# Antibody Fv design against a Rhizobium VbhA antitoxin domain

The target, an antitoxin VbhA domain-containing protein from Rhizobium sp. NFR07 (possibly one domain of it): MTQERRRAVFETILKKTEERGDKFEDDPGFRASVEEWITGTIEISDLWERYRALCRMRQSAKAVIRSKLK

The starting heavy and light variable domains: VH: QVQLQESGPGLVKPSETLSLTCTVSGGSLDGYEWSWIRQPPGKGLEWIGYIFDEDISVYNPSLKSRVTISVDTAKNQFSLNLNSVTAADTAVYYCARDFIRTVDGITVSLAMDVWGQGTPVTVSS VL: DIVMTQSPLSLPVTPGEPASMSCRSSQSFLLSGVDIYVDWYLQKPGQSPQLLIYLVSERLSGVSDRFSGSGSGTNFTLKISRVEAEDVGVYYCMQNQQSPYTFGPGTKVDIK

Folding the sequences together gives this model.
């Protein structure tokens, strides 16, 4: 898949996300990773693993906060 | 409640493709990471890869050029194909599922809580 | 790749006594988040691996409270407070934080 095709896919996802009234992930590190995927520096599996790690980090922070409020 | 069962040929000739299937009962494939792991005779465990939600596969780089993991949603199965096998691929092959934790709409995979019984595969002439 | 090592490789035990084993990673996990994705599995003779501990110290539901996990940085420990005959097998640590996911070589626990 060419860089142009990857960028078009990403722009389509952004447009559809905003049309639903949602926000696409806006973490700057993850946005930089999307650009790495578009340019072919990383594969889709690498991008997925970075998103997976982001979700883990966010959930850990929420679990700590909830523990302290109990 | 969720059960996993590996199936496939126990004997594969060198240079051919090893094909295994994991049948999932008592639960859906959706939203989980589904892994293949292998164990050569008398040795430790090696993670082969996982598939998430039909479309995303992550493979051990040592095997990436030869491995494909796929899903058959209609049969509630996921499969392993390993091309160009040699004697080094002789092992017991396990399938496994990670359990998940969802907090405020964020879901993460934790660890492999359900394993199949394992299926021995010998690569020999 | 993160290499997981285990010590000792063979651990003879006496029923009723405590046992301890360690796992070491080639890289620190401290900067990757609050949770550390290091797990412990037991493979009893002739059986599939079974999960005991996840997130370093969390016991899977149904696992005896005789098992406890701890650790941080590069060093992780599994302890059995009172060994039972059913505890015989090979104990593997695993990291599933960073691909490729890797197991340690195992600690084989046998009765003396």
């Amino acid at each position: 898949m060419t860089q142009e095709r990857r960028r078009a896919v990403f722009e389509t996802i952004l447009k559809k996300t905003e049309e639903r009234g949602d926000k696409f992930e806006d973490d700057p590190g993850f946005r930089a990773s999307v650009e790495e995927w578009i340019t072919g520096t990383i594969e889709i599996s690498d991008l997925w693993e970075r998103y997976r790690a982001l979700c883990r980090m966010r959930q850990s922070a929420k679990a700590v906060i909830r523990s302290k409020l109990k | 409640q969720v059960q996993l069962q590996e199936s496939g040929p126990g004997l594969v000739k060198p240079s051919e493709t090893l094909s295994l299937t994991c049948t999932v009962s008592g639960g859906s494939l959706d939203g989980y990471e589904w892994s293949w792991i292998r164990q050569p005779p008398g040795k430790g465990l090696e993670w082969i890869g996982y598939i998430f939600d039909e479309d995303i596969s992550v493979y051990n780089p040592s095997l990436k050029s030869r491995v494909t993991i796929s899903v058959d949603t209609a049969k509630n199965q996921f499969s392993l194909n390993l091309n160009s096998v040699t004697a080094a691929d002789t092992a017991v092959y396990y399938c496994a599922r990670d359990f998940i934790r969802t907090v405020d709409g964020i879901t993460v995979s934790l660890a492999m809580d359900v394993w199949g019984q394992g299926t021995p595969v010998t690569v020999s002439s | 790749d993160i290499v997981m090592t285990q010590s000792p490789l063979s651990l003879p035990v006496t029923p009723g006594e405590p046992a301890s084993m360690s796992c070491r990673s080639s890289q620190s996990f401290l900067l990757s988040g609050v949770d550390i994705y290091v797990d412990w599995y037991l493979q009893k003779p002739g059986q599939s691996p079974q999960l005991l501990i996840y997130l370093v110290s969390e016991r899977l539901s149904g696992v005896s409270d005789r098992f406890s996990g701890s650790g941080s940085g590069t060093n992780f420990t599994l302890k059995i407070s009172r060994v039972e005959a059913e505890d015989v097998g090979v104990y593997y640590c695993m990291q599933n934080q960073q691909s490729p996911y890797t197991f340690g070589p195992g600690t084989k626990v046998d009765i003396k």

The starting site was a helical face running from target Ser45 to Arg66. Heavy CDR-H2 covered target Trp48, heavy Glu33 paired with target Arg52, and CDR-H3 and the light chain gathered around target Arg56, Gln59 and Ser60. Numbering is sequential along each chain.

All structures and reported effects on binding came from computation, not experiment. Each candidate was compared with the parent sequence, the best design up to that point.

## The heavy loops along the helical face

Heavy Asp55→Ile + heavy Ile106→Tyr improved the modelled interface. In CDR-H2, Asp55 had made no steady contact, whereas isoleucine packed against target Thr12 and Ile13. In CDR-H3, Tyr106 traded target Cys55 and Lys62 for Lys23, keeping the contact with Arg58 and the backbone hydrogen bond to Gln59. Heavy Asp30 also gained a salt bridge to target Arg20. The wider footprint probably helped, though neither mutation was tested alone. Both entered the parent sequence.

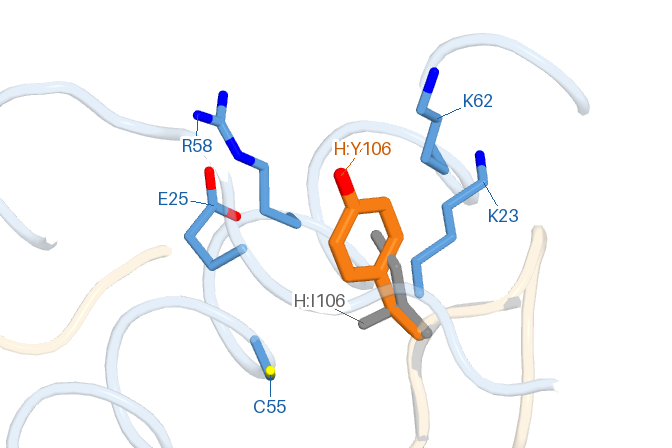
Heavy Ile106→Tyr near target Lys23, Cys55 and Arg58, with the old binder laid onto the new pose, the old side chain gray, the new one orange and target residues blue. Each close-up shows one of several predicted models, with close polar atoms joined by dashes; only those that persist from model to model count as bonds in the text.

With heavy Val108→Leu + heavy Ser109→Leu, the modelled interface deteriorated sharply. Val108 had nestled against target Cys55, Arg56 and Gln59, but leucine lay against Ala61 instead. Leu109 reached target Arg52 and lost serine's backbone hydrogen bond to Arg56, while heavy Arg101 let go of target Gln59. The added bulk seems to have displaced CDR-H3.

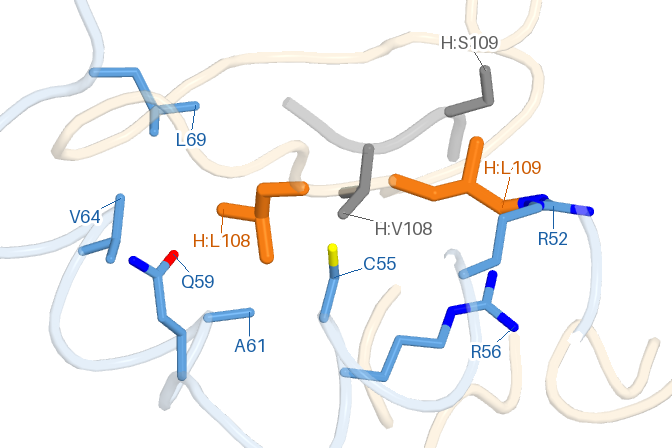
Heavy Val108→Leu + heavy Ser109→Leu with target Arg52, Arg56, Gln59 and Ala61.

Heavy Ile56→Asp + heavy Val103→Thr also brought a large deterioration. Ile56 had rested on target Ile13 and Trp48, and Val103 on Gln59. No reliable pose emerged, so the new contacts were unknown, but burying a carboxylate against hydrophobic residues would be expected to be costly.

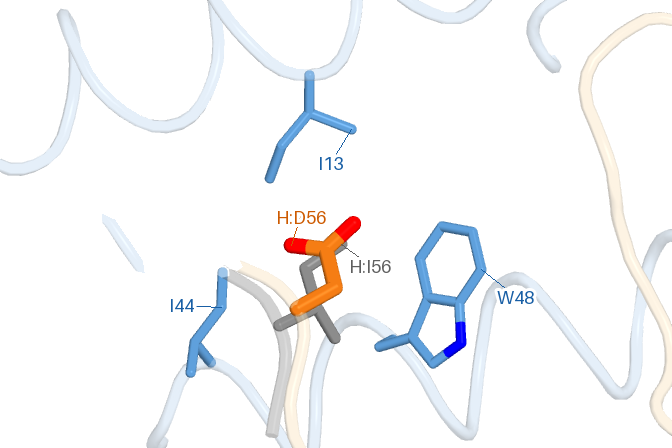
Heavy Ile56→Asp, laid onto the earlier pose, with target Ile13, Ile44 and Trp48.

## Around target Lys16, Arg20 and Asp22

The modelled interface deteriorated with heavy Asp53→Ser + heavy Thr107→Pro. Asp53 had packed on target Lys16 and formed a salt bridge with Arg20; the uncharged serine only grazed them. Proline stayed against target Asp22 but could not donate threonine's hydrogen bond, and heavy Arg101 again left target Gln59. Either mutation could have been responsible.

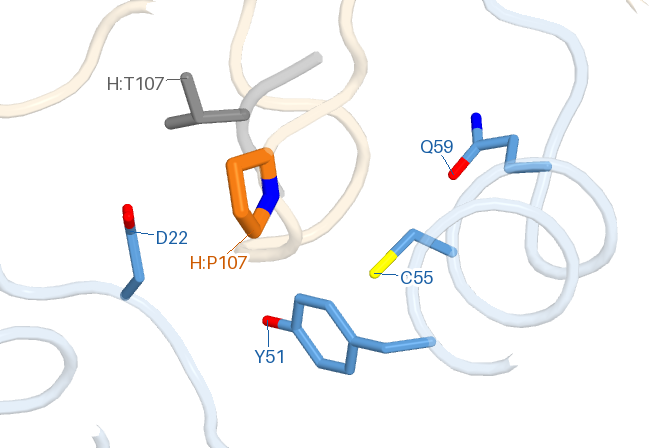
Heavy Thr107→Pro with target Asp22, Cys55 and Gln59.

Heavy Asp30→Trp + light Val34→Ser made the modelled interface deteriorate steeply. In CDR-H1, tryptophan lay against target Arg20 where aspartate had formed a salt bridge. In CDR-L1, serine retained little of valine's packing on target Ser60. Aromatic rings can pair well with arginine, but this contact evidently did not offset the combined losses.

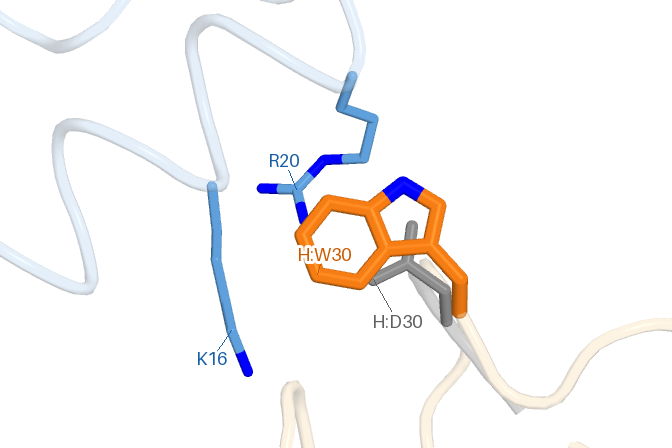
Heavy Asp30→Trp with target Lys16 and Arg20.

Heavy Asp30→Tyr + heavy Thr107→Val likewise caused a large deterioration. Another ring replaced the salt bridge to target Arg20. Valine, shaped like threonine but lacking its hydroxyl, lost the hydrogen bond to target Asp22. Together with the previous candidate, this suggested that charge mattered more than surface area at heavy position 30.

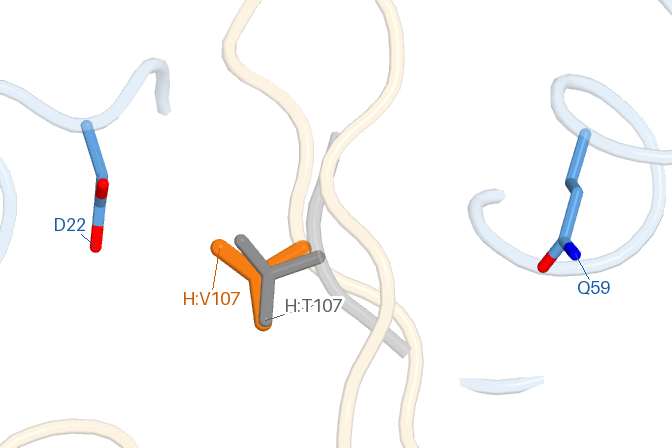
Heavy Thr107→Val with target Asp22 and Gln59.

For heavy Glu33→Asp + heavy Asp53→Lys, the deterioration was severe. Asp33 kept its charge but lost the salt bridge to target Arg52, presumably for lack of reach. Lys53 packed on target Ile13, yet put a positive charge near Arg20, turning an attraction into a likely repulsion.

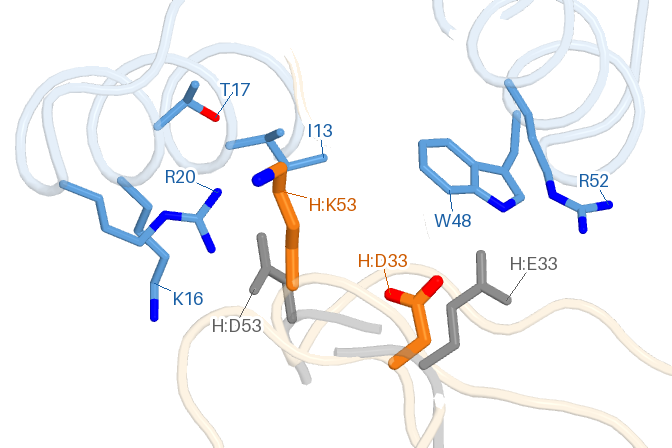
Heavy Glu33→Asp + heavy Asp53→Lys with target Ile13, Lys16, Arg20 and Arg52.

Heavy Phe52→Val + heavy Asp53→Ser led the modelled interface to deteriorate. Phe52 had spanned target Arg20 and Trp48, while the smaller valine reached only Trp48. Ser53 once more had little contact with target Lys16 or Arg20. Every replacement of Asp53 had accompanied a decline, consistent with this basic patch wanting an acid.

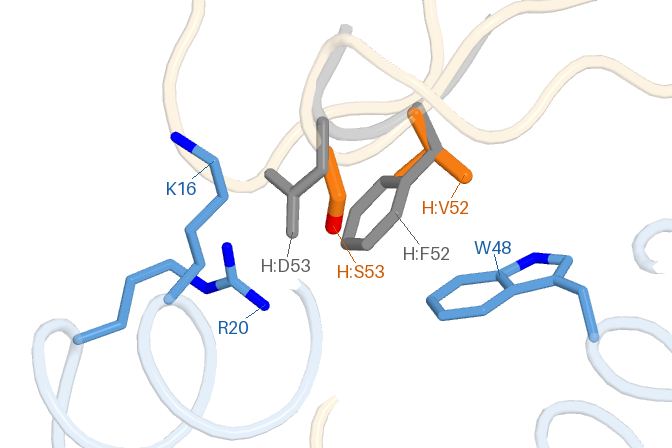
Heavy Phe52→Val + heavy Asp53→Ser with target Lys16, Arg20 and Trp48.

## Around target Trp48, Arg56 and Gln59

Heavy Tyr106→Pro + light Gln97→Phe produced a large deterioration. Proline, which has no backbone NH, lost the hydrogen bond to target Gln59 along with tyrosine's packing on Lys23 and Arg58. Heavy Arg101 also separated from target Gln59. Light position 97 merely brushed target Arg56 before and after, making proline the likelier cause.

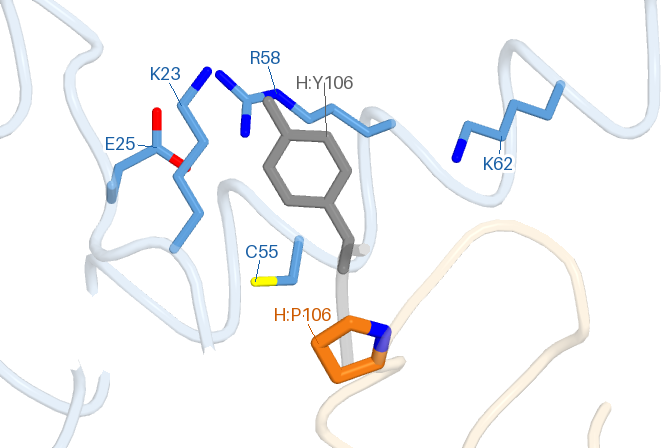
Heavy Tyr106→Pro with target Lys23, Glu25 and Arg58.

With heavy Phe52→Trp + heavy Asp98→Ala, the modelled interface improved. The larger ring stayed on target Trp48 and exchanged Arg20 for Ile13. Heavy Ile56 gained target Ile44, heavy Asp53 formed a salt bridge with target Lys16, and heavy Tyr106 reached target Phe24, although heavy Tyr50 lost its hydrogen bond to target Trp48. Fuller hydrophobic packing was a plausible explanation. Heavy position 98 made no steady contact in either form, but an indirect effect on CDR-H3 could not be excluded. Both mutations joined the parent sequence.

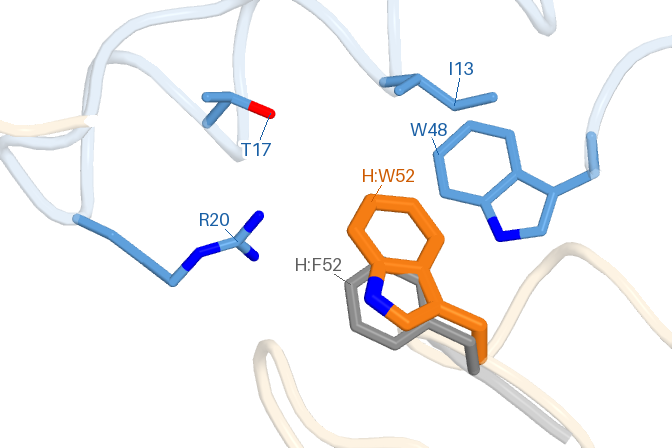
Heavy Phe52→Trp with target Ile13, Arg20 and Trp48.

Heavy Glu33→Gln + light Asn96→Ile drove a steep deterioration, and the complex could not be placed with confidence. Glutamine removed the charge that had paired with target Arg52. In CDR-L3, Asn96 had bonded to target Arg56 through its backbone, which a branched side chain might have disturbed. Both Glu33 replacements fitted a need for length and charge together.

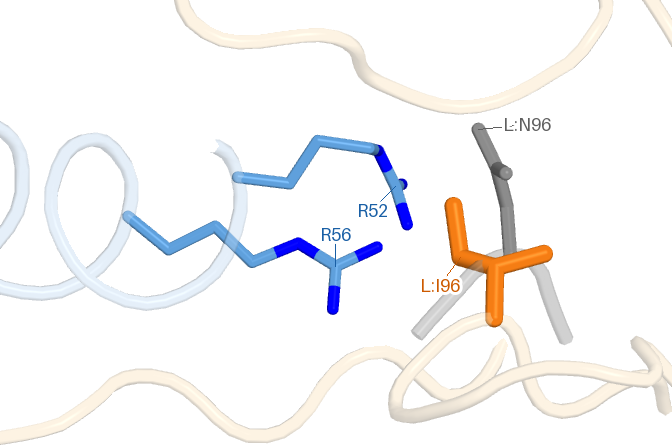
Light Asn96→Ile with target Arg52 and Arg56.

The modelled interface was essentially unchanged by heavy Val108→Ile + light Asp35→Glu. Ile108 kept valine's packing on target Cys55, Arg56 and Gln59, and Glu35 preserved the hydrogen bonding to target Ser60 while adding some packing. Isoleucine shares valine's β-branch, which may explain why it stayed where leucine had not. The parent sequence was retained.

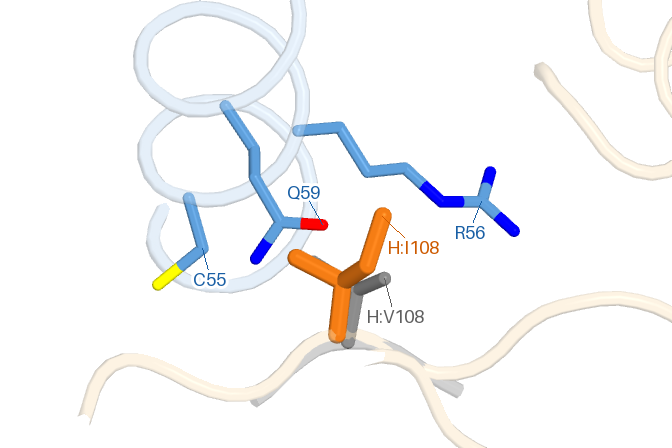
Heavy Val108→Ile with target Cys55, Arg56 and Gln59.

Heavy Arg101→Trp + light Tyr101→Arg resulted in a large deterioration, with no trustworthy pose. Heavy Arg101 had hydrogen-bonded to target Gln59, and light Tyr101 to target Glu49 and Arg52. A rigid indole may have fitted the first position poorly, and arginine at the second risked repelling target Arg52.

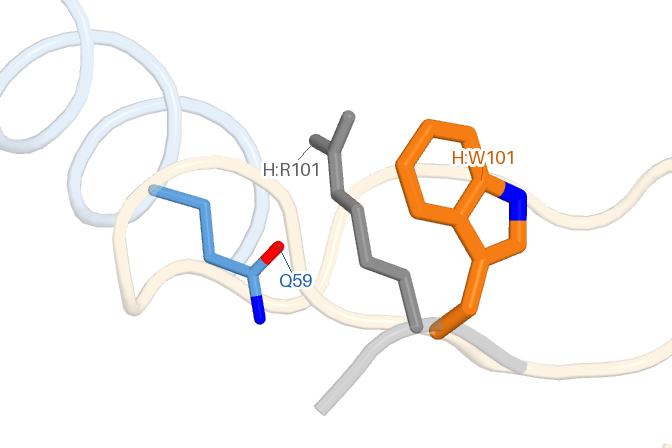
Heavy Arg101→Trp, laid onto the earlier pose, with target Gln59.

The modelled interface deteriorated sharply under heavy Arg101→Ala + heavy Gly105→Asn. Alanine lost the hydrogen bonding to target Gln59 and only skimmed Val64 and Ile65. Gly105 had bonded backbone to backbone with target Lys23, a contact that asparagine lost, as did neighbouring heavy Asp104. The turn may have needed glycine's flexibility, though the Arg101 mutation could equally have shifted it.

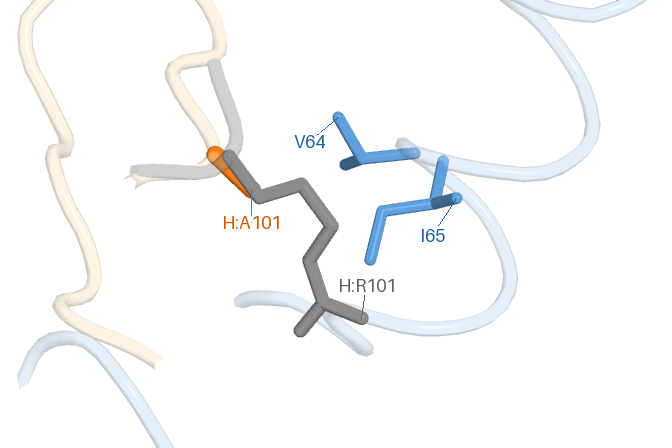
Heavy Arg101→Ala, with the old binder laid onto the new pose, beside target Val64 and Ile65.

## The edges of the footprint

Heavy Ile55→Gly + light Tyr37→Ala gave a large deterioration. The mutations stripped away side chains that had packed on target Ile13 and Arg56, respectively. The resulting pose was too uncertain to interpret, but lost packing in separate parts of the site was a reasonable suspect.

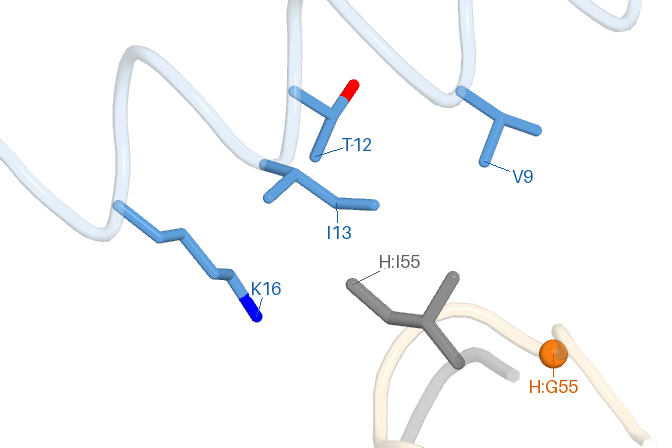
Heavy Ile55→Gly with target Val9, Thr12, Ile13 and Lys16.

With heavy Tyr106→Ile + light Asp35→Glu, the modelled interface deteriorated. Isoleucine kept the backbone hydrogen bond to target Gln59 but retreated from the Lys23–Phe24–Glu25 loop to Cys55. Glu35 remained on target Ser60, though with reduced hydrogen bonding. Since it had appeared in a neutral candidate, losing tyrosine's reach was the likelier cause.

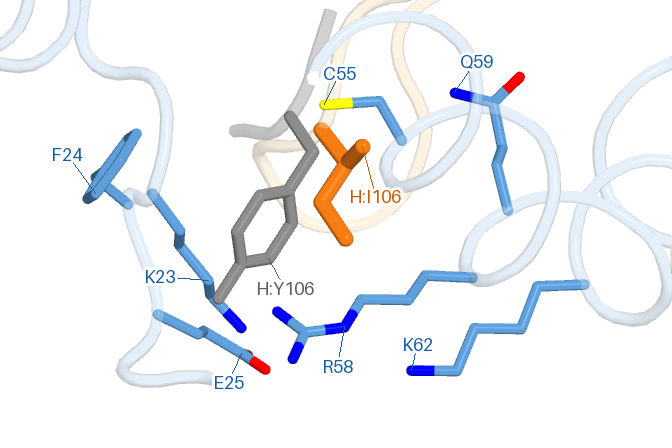
Heavy Tyr106→Ile with target Lys23, Phe24, Glu25, Cys55 and Gln59.

A deterioration followed heavy Asp30→Leu + heavy Val108→Thr. Leucine gave up the salt bridges to target Lys16 and Arg20, and heavy Asp53 also lost its pairing with Lys16. Thr108 gained a hydrogen bond to target Arg56 and stayed against Gln59, but left Cys55. The lost charge fitted the other Asp30 candidates, although threonine's share was unresolved.

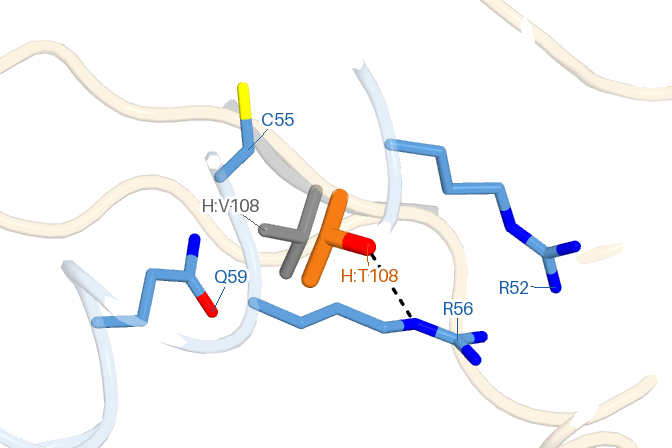
Heavy Val108→Thr with target Cys55, Arg56 and Gln59.

Heavy Ile56→Thr + heavy Asp104→Arg made the modelled interface deteriorate severely, leaving no dependable pose. Ile56 had lain against target Ile13, Ile44 and Trp48, a patch probably ill suited to threonine, as to aspartate earlier. Asp104 had bonded through its backbone to target Lys23, so arginine there would have brought like charges together.

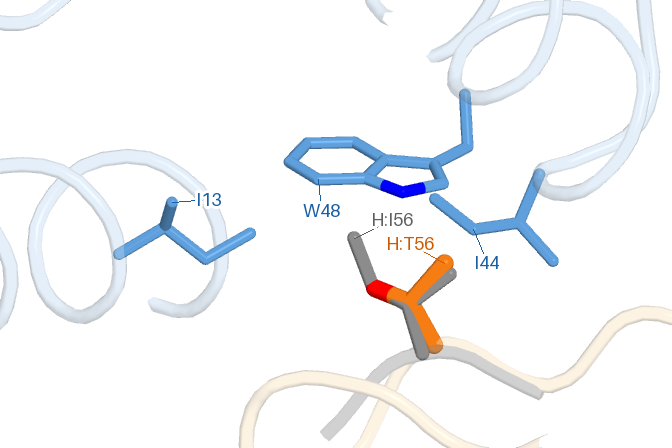
Heavy Ile56→Thr, laid onto the earlier pose, with target Ile13, Ile44 and Trp48.

## What the target wants from a binder

The best design carried heavy Phe52→Trp + Asp55→Ile + Asp98→Ala + Ile106→Tyr, with the light chain unchanged. Its modelled interface improved greatly over the start, though the predicted complex was only moderately confident.

Its sequence: VH: QVQLQESGPGLVKPSETLSLTCTVSGGSLDGYEWSWIRQPPGKGLEWIGYIWDEIISVYNPSLKSRVTISVDTAKNQFSLNLNSVTAADTAVYYCARAFIRTVDGYTVSLAMDVWGQGTPVTVSS VL: DIVMTQSPLSLPVTPGEPASMSCRSSQSFLLSGVDIYVDWYLQKPGQSPQLLIYLVSERLSGVSDRFSGSGSGTNFTLKISRVEAEDVGVYYCMQNQQSPYTFGPGTKVDIK

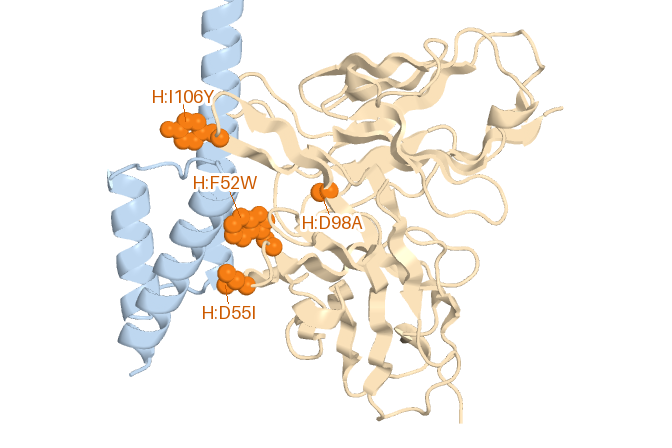
The whole final complex, with the target pale blue, the binder pale orange and side chains that differ from the start as orange spheres.

Because mutations came in pairs, preferences at single positions remained inferences. The predictions favored covering the hydrophobic patch of target Ile13, Ile44 and Trp48 with a large aromatic at heavy 52 and isoleucines at heavy 55 and 56. Beside it, they favored acids: aspartates at heavy 30 and 53 for target Lys16 and Arg20, and glutamate at heavy 33 for target Arg52.

In CDR-H3, they favored Arg101 against target Gln59, Gly105 and Tyr106 along the target Lys23 loop, the hydroxyl of Thr107 near target Asp22, and valine or isoleucine at 108. On the light chain, they supported keeping Tyr37 and Asn96 at target Arg56, Tyr101 at target Glu49 and Arg52, and Val34 with either acid at 35 beside target Ser60.

The predictions disfavored small or polar residues on the hydrophobic patch, neutral or positive replacements for the acids facing basic residues, prolines at heavy 106 or 107, and paired leucines at heavy 108 and 109.